# Editing a nanobody against a bacterial GIY-YIG protein

The starting design is a nanobody that sits against a mostly helical patch of a bacterial GIY-YIG domain-containing protein.

Target: MNKSSYVYILASGLNGTLYVGVTSNLIKRVWQHREGLADGFSKQYGVKNLVWYEVHAEIAEAIRREKQIKKWDRRWKLELIQKSNPRWLDLYADITS

Starting nanobody: EVQLVESGGGLVQPGRSLTLSCAASGSITSNKMMGWYRQAPGKQRELVAAIHRDDTIYADSVKGRFTISRDNAKNSIYLQMNSLRPEDTALYYCARIDFYSGWKYYWGQGTQVTVSS

This is the structural model for those sequences.
């Protein structure tokens, strides 16, 4: 079974409010956030756009990485996003195509 | 162009069951996100259930009572609604969700479900 794990960052928009999460099913999890079914913070602040993600072979590695990123100052999170996604495009279309 | 036609709505007594159907003119293969939404009078349209490939999501208010399914051969999705309650009364919409340039919803015309004594 080739199950991947993902660390991801959602944003409310360009340079907006950020949410960091981890999941084994990125498509479903982002969908749940979009529909307001996943997290009260993301629902309350409209944090719905997938702006960054990272694939890991093991869930333990993804959890460790997610905890690391959550502790970063905001500027480090912004640098991570801008390195691969400088326009802050919603990446959801790419993962569902 | 995708067209979505819902059917199966009606008036039913509380505790009974009803099956909604949505036939699509375009492909709704396992790669397409499809769902059922509902809108009660004076309320915003809300998600009921959605399906993508083998993954399903359900609103908390319907978990355990409603089941979404897909039949690719008939290009259709279904909503099995069991243990219906007056609170389930609403206009039910079939939707296809595309993500081409953002989140876009394509809606059917809706089918009315009324749960009343």
């Amino acid at each position: 079974m080739n199950k991947s794990s993902y660390v991801y960052i959602l944003a409310s928009g360009l340079n907006g409010t950020l949410y960091v999460g981890v999941t084994s099913n990125l498509i479903k999890r982002v969908w749940q956030h979009r529909e307001g079914l996943a997290d009260g913070f993301s629902k309350q602040y409209g944090v719905k756009n997938l702006v960054w993600y990272e694939v890991h072979a093991e869930i333990a590695e993804a959890i460790r990485r997610e905890k690391q990123i959550k502790k970063w100052d905001r500027r480090w999170k912004l640098e991570l996003i801008q390195k691969s996604n400088p326009r802050w495009l919603d990446l959801y279309a790419d993962i569902t195509s | 162009e995708v067209q979505l036609v819902e059917s199966g709505g009606g008036l039913v007594q509380p505790g009974r069951s009803l099956t909604l159907s949505c036939a699509a003119s375009g492909s709704i293969t396992s790669n397409k996100m499809m769902g059922w939404y509902r809108q009660a009078p004076g309320k915003q349209r809300e998600l009921v259930a959605a399906i993508h490939r083998d993954d399903t999501i359900y609103a908390d208010s319907v978990k355990g009572r409603f089941t979404i399914s897909r039949d690719n051969a008939k290009n259709s999705i279904y909503l099995q609604m069991n243990s219906l309650r007056p609170e389930d009364t609403a206009l039910y919409y079939c939707a296809r969700i595309d993500f081409y340039s953002g989140w876009k919803y394509y809606w059917g015309q809706g089918t009315q479900v009324t749960v009343s004594s």

Structures and outcomes here are computed rather than measured, so read every change in binding as a prediction. Numbering is sequential along each chain, not by an antibody scheme.

The nanobody's M33, A50, H52, I57 and W103 gather around the target's W31. Its Y37, L47 and Y105 meet target E35, while its F99 lies against target Y92, A93 and T96. Each edit below changes the working design, meaning the best nanobody so far.

## I57->Y

I57, in CDR2, rests against target K28 and W31. If only improved binding earns a place, does tyrosine qualify?

Result: It doesn't; predicted binding goes down. No reliable pose emerges, perhaps because the ring is too bulky here.

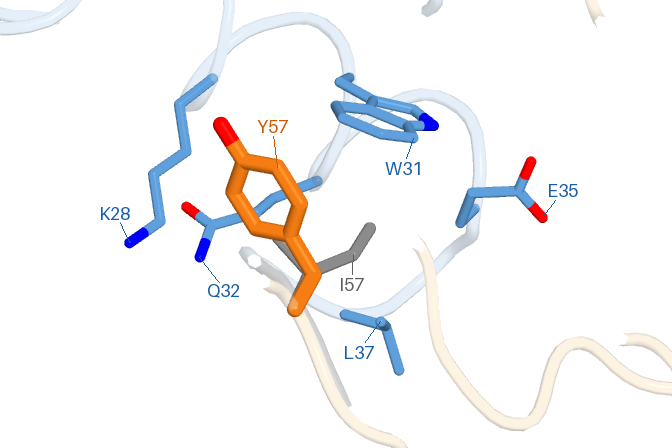
I57->Y overlaid on the earlier pose, with the old side chain gray, the new one orange, and target K28, W31, Q32, E35 and L37 blue. The close-ups each come from a single predicted structure, whose polar contacts are dashed; the text counts only contacts that most of the models share.

## D55->N

D55, also in CDR2, hydrogen-bonds to target N25. What is the verdict on asparagine: tighter, looser or the same?

Result: About the same, as modeled. The hydrogen bond survives, suggesting that it doesn't need the negative charge. D55 stays.

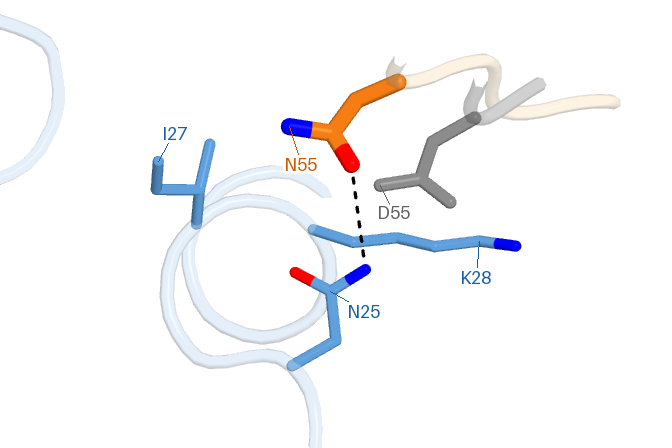
D55->N beside target N25, I27 and K28.

## I51->L

CDR2's I51 only grazes target W31. Is binding gained or reduced with leucine?

Result: Neither; the prediction is essentially unchanged. Leucine makes equally faint contact, so the swap probably matters little to the interface. I51 stays.

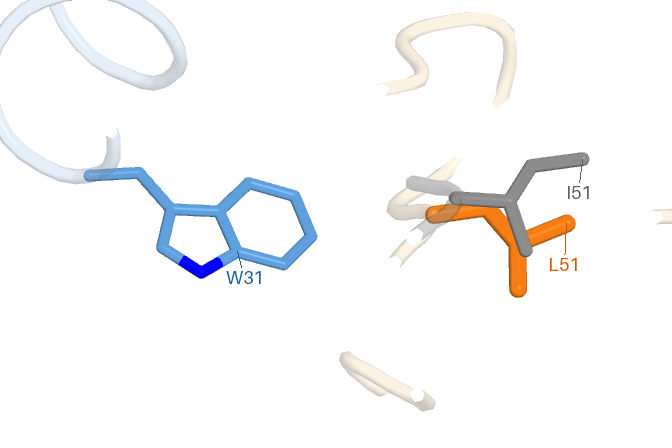
I51->L near target W31.

## D55->I

This edit replaces D55, the hydrogen-bond partner of target N25, with a branched hydrocarbon. Does it qualify as an improvement?

Result: It qualifies; predicted binding goes up. I55 gives up the hydrogen bond and nestles against target I27, K28 and W31. Burying that nonpolar surface is likely worth more than the polar link. The working design now carries I55.

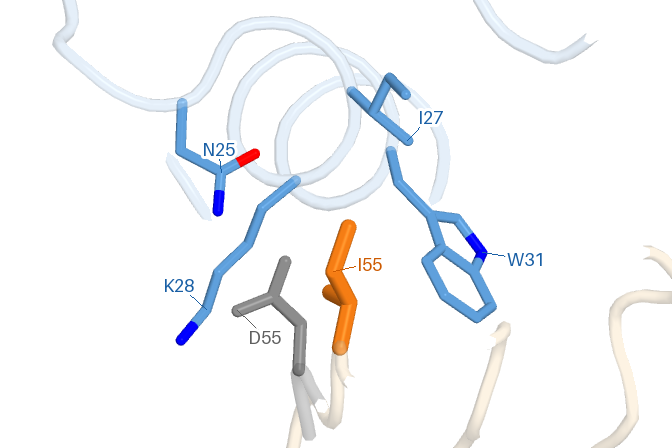
D55->I among target N25, I27, K28 and W31.

## I55->T

I55 touches target I27, K28 and W31. Is binding tighter, looser or the same with threonine?

Result: Looser, by prediction. T55 reaches only target K28. Threonine is branched too, but seems too short and polar to cover the patch.

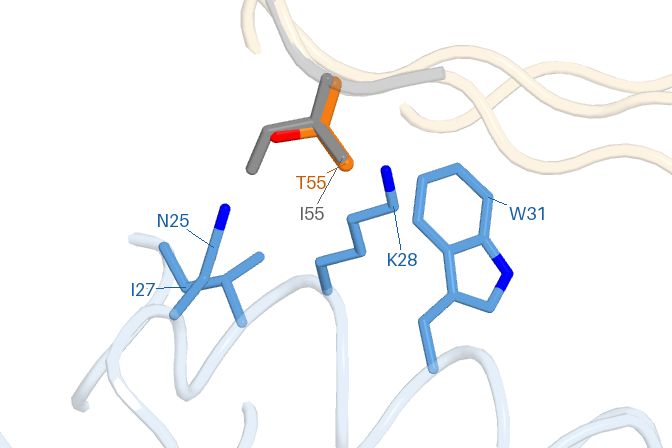
I55->T with target N25, I27, K28 and W31.

## W103->F

W103, in CDR3, lies against target W31, R34 and Y92 and hydrogen-bonds to target D90. Does phenylalanine gain binding or reduce it?

Result: Predicted binding is greatly reduced, and the pose is uncertain. Phenylalanine has a smaller ring system and no NH to donate, and either loss could be responsible.

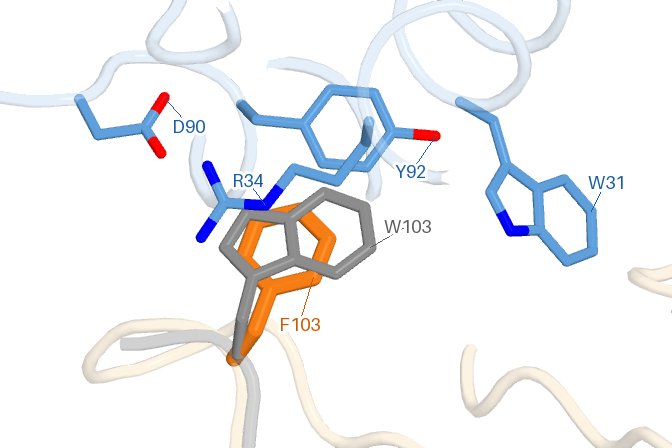
W103->F beside target W31, R34, D90 and Y92.

## I57->R

In the working design, I57 contacts target K28, W31, Q32 and E35. Does arginine make the cut?

Result: It doesn't; computed binding falls sharply, with no dependable pose. Arginine could in principle pair with target E35, but losing compact packing and placing a positive charge near target K28 may cost more.

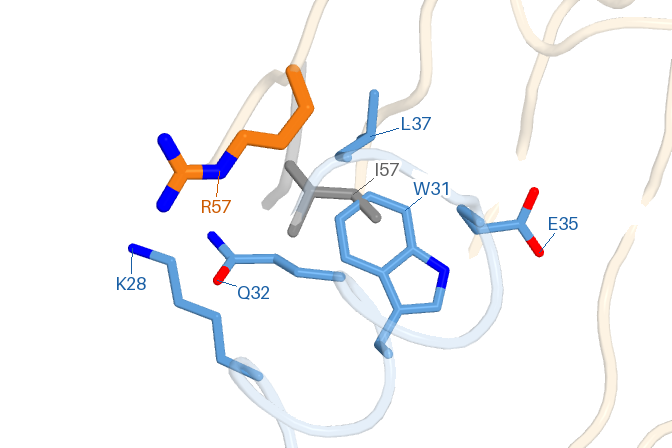
I57->R near target K28, W31, Q32, E35 and L37.

## I55->A

Alanine trims I55, which covers target I27, K28 and W31, to a methyl group. Tighter, looser or the same?

Result: Far looser in the prediction, which finds no convincing placement. A methyl group probably cannot span the surface that isoleucine covers.

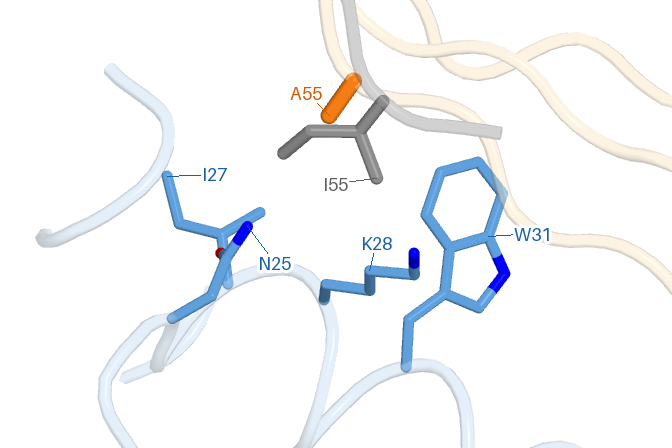
I55->A with target N25, I27, K28 and W31.

## H52->F

In the working design, CDR2's H52 leans on target W31. Is binding gained or reduced with phenylalanine?

Result: Gained, by a large predicted margin. F52 keeps target W31 and also reaches target I27 and T96. Its nonpolar ring likely suits these neighbors better than histidine's polar one. F52 joins I55 in the working design.

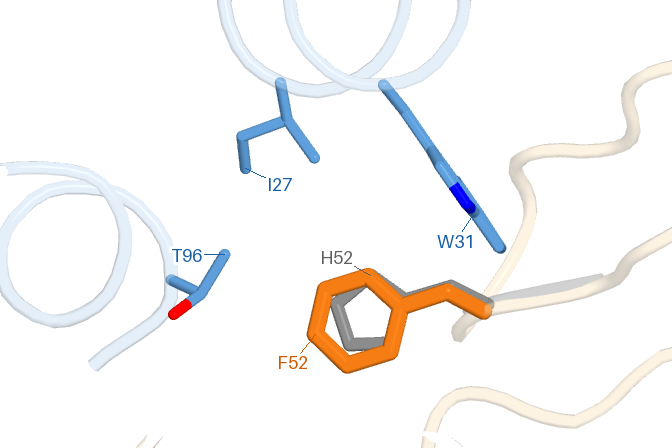
H52->F beside target I27, W31 and T96.

## F52->T

F52 spans target I27, W31 and T96. Does threonine earn a place here?

Result: It doesn't; expected binding drops steeply. T52 touches only target W31, supporting the idea that this position benefits from a broad hydrophobic side chain.

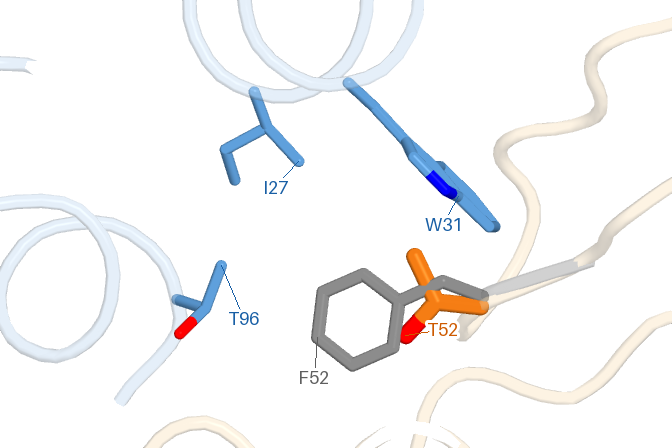
F52->T with target I27, W31 and T96.

## I57->R alongside F52

With F52 in place, I57 sits against target K28 and W31. What is the verdict on arginine in this setting?

Result: Much looser, as computed, and again without a trustworthy pose. The added packing nearby apparently cannot make up for a long, charged side chain here.

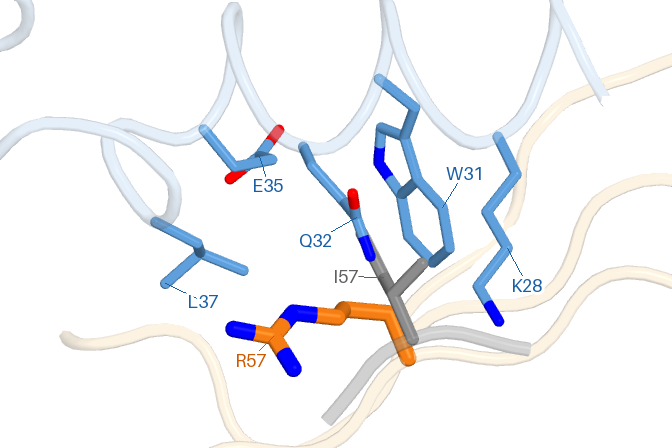
I57->R among target K28, W31, Q32, E35 and L37.

## Y105->M

Y105, in CDR3, hydrogen-bonds to target E35. Does methionine raise binding or lower it?

Result: It raises predicted binding, although M105 makes no lasting contact with the target. The contacts don't explain this gain. M105 is carried forward with F52 and I55.

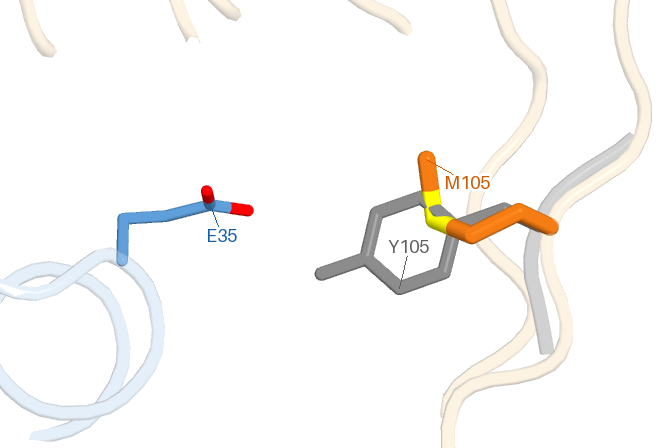
Y105->M near target E35.

## I97->E

The nanobody's I97, in CDR3, has no consistent contact with the target. Does glutamate qualify as an upgrade?

Result: It doesn't; modeled binding goes far down, and the pose is unresolved. There is no direct contact to blame, but the charge might unsettle CDR3 or repel nearby target E35.

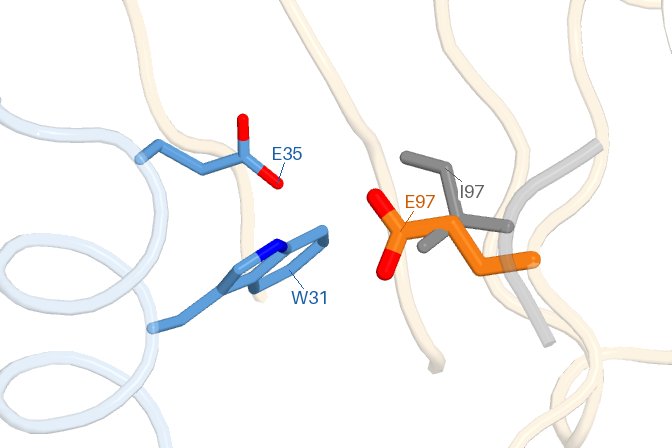
I97->E with target W31 and E35.

## S30->D

S30, in CDR1, makes no sustained contact with the target. Tighter, looser or the same with aspartate?

Result: Much the same, by prediction. D30 doesn't engage the target either, so its charge is probably too distant to matter. S30 stays.

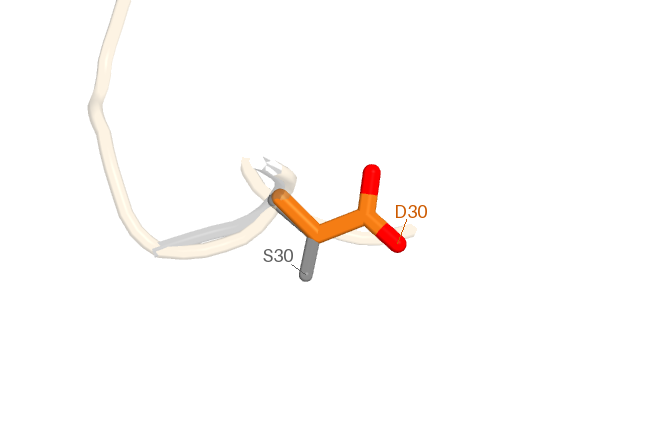
S30->D, with no target residue close enough to draw.

## W103->D

W103 contacts target W31, R34 and Y92 and hydrogen-bonds to target D90. Is binding gained or reduced with aspartate?

Result: Heavily reduced in the model. D103 forms a salt bridge with target R34, and nanobody R53 gains a hydrogen bond to the backbone of target S97, while nanobody Y37 loses its packing against target E35. The new polar links apparently cannot replace what tryptophan supplies.

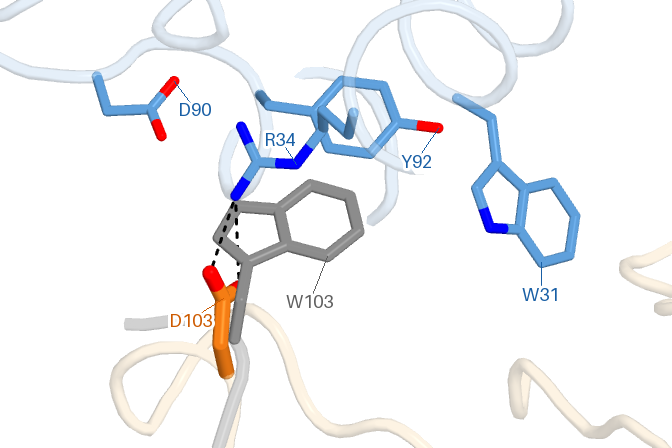
W103->D beside target W31, R34, D90 and Y92.

## R53->I

CDR2's R53 rests on target T96 and hydrogen-bonds to its backbone. Does isoleucine make the cut?

Result: It doesn't; predicted binding is far weaker, with no well-defined pose. Isoleucine is shorter and its side chain cannot hydrogen-bond, which may account for the loss.

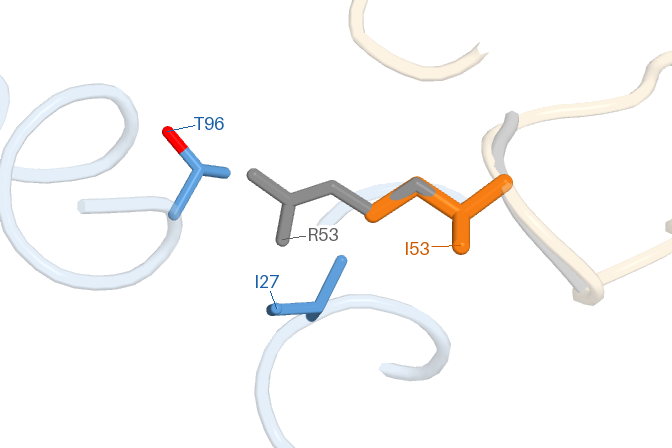
R53->I overlaid on the earlier pose, near target I27 and T96.

## H52->F, D55->I and Y105->M together

The best design in the series carries these three edits. Its predicted binding is far better than the starting design's, and its interface is modeled with confidence.

Final nanobody: EVQLVESGGGLVQPGRSLTLSCAASGSITSNKMMGWYRQAPGKQRELVAAIFRDITIYADSVKGRFTISRDNAKNSIYLQMNSLRPEDTALYYCARIDFYSGWKMYWGQGTQVTVSS

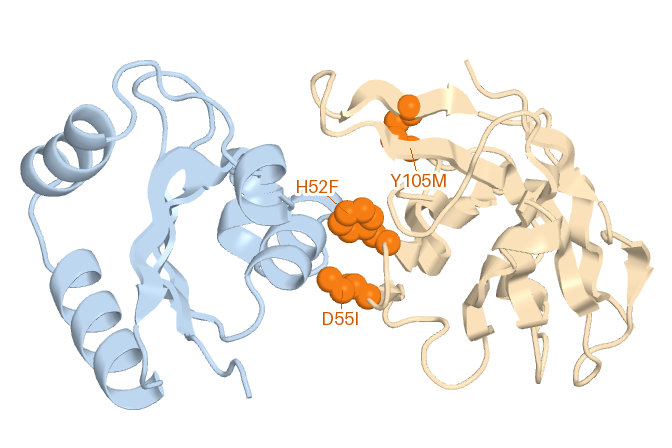
The whole final complex, with the target pale blue, the nanobody pale orange, and side chains that differ from the start as orange spheres.

## What this target wants from a binder

The predictions favor hydrophobic cover around target W31 and I27, with side chains of suitable shape. In CDR2, that means phenylalanine at 52 and isoleucine at 55 and 57. Smaller or more polar residues fare worse at 52 and 55, as do tyrosine and arginine at 57.

They also favor residues that combine packing with a hydrogen bond: nanobody W103, which reaches target D90, and nanobody R53, which reaches the backbone of target T96. The nanobody's M33, Y37, L47, A50, F99 and Y100 complete the modeled interface, though no edit tests them.

On this evidence, avoid shrinking nanobody W103, swapping its R53 for isoleucine, or putting a negative charge at its position 97. Finally, a polar contact alone is a poor guide to predicted binding. A salt bridge does not rescue aspartate at 103, and the favored residues at 55 and 105 both give up a hydrogen bond.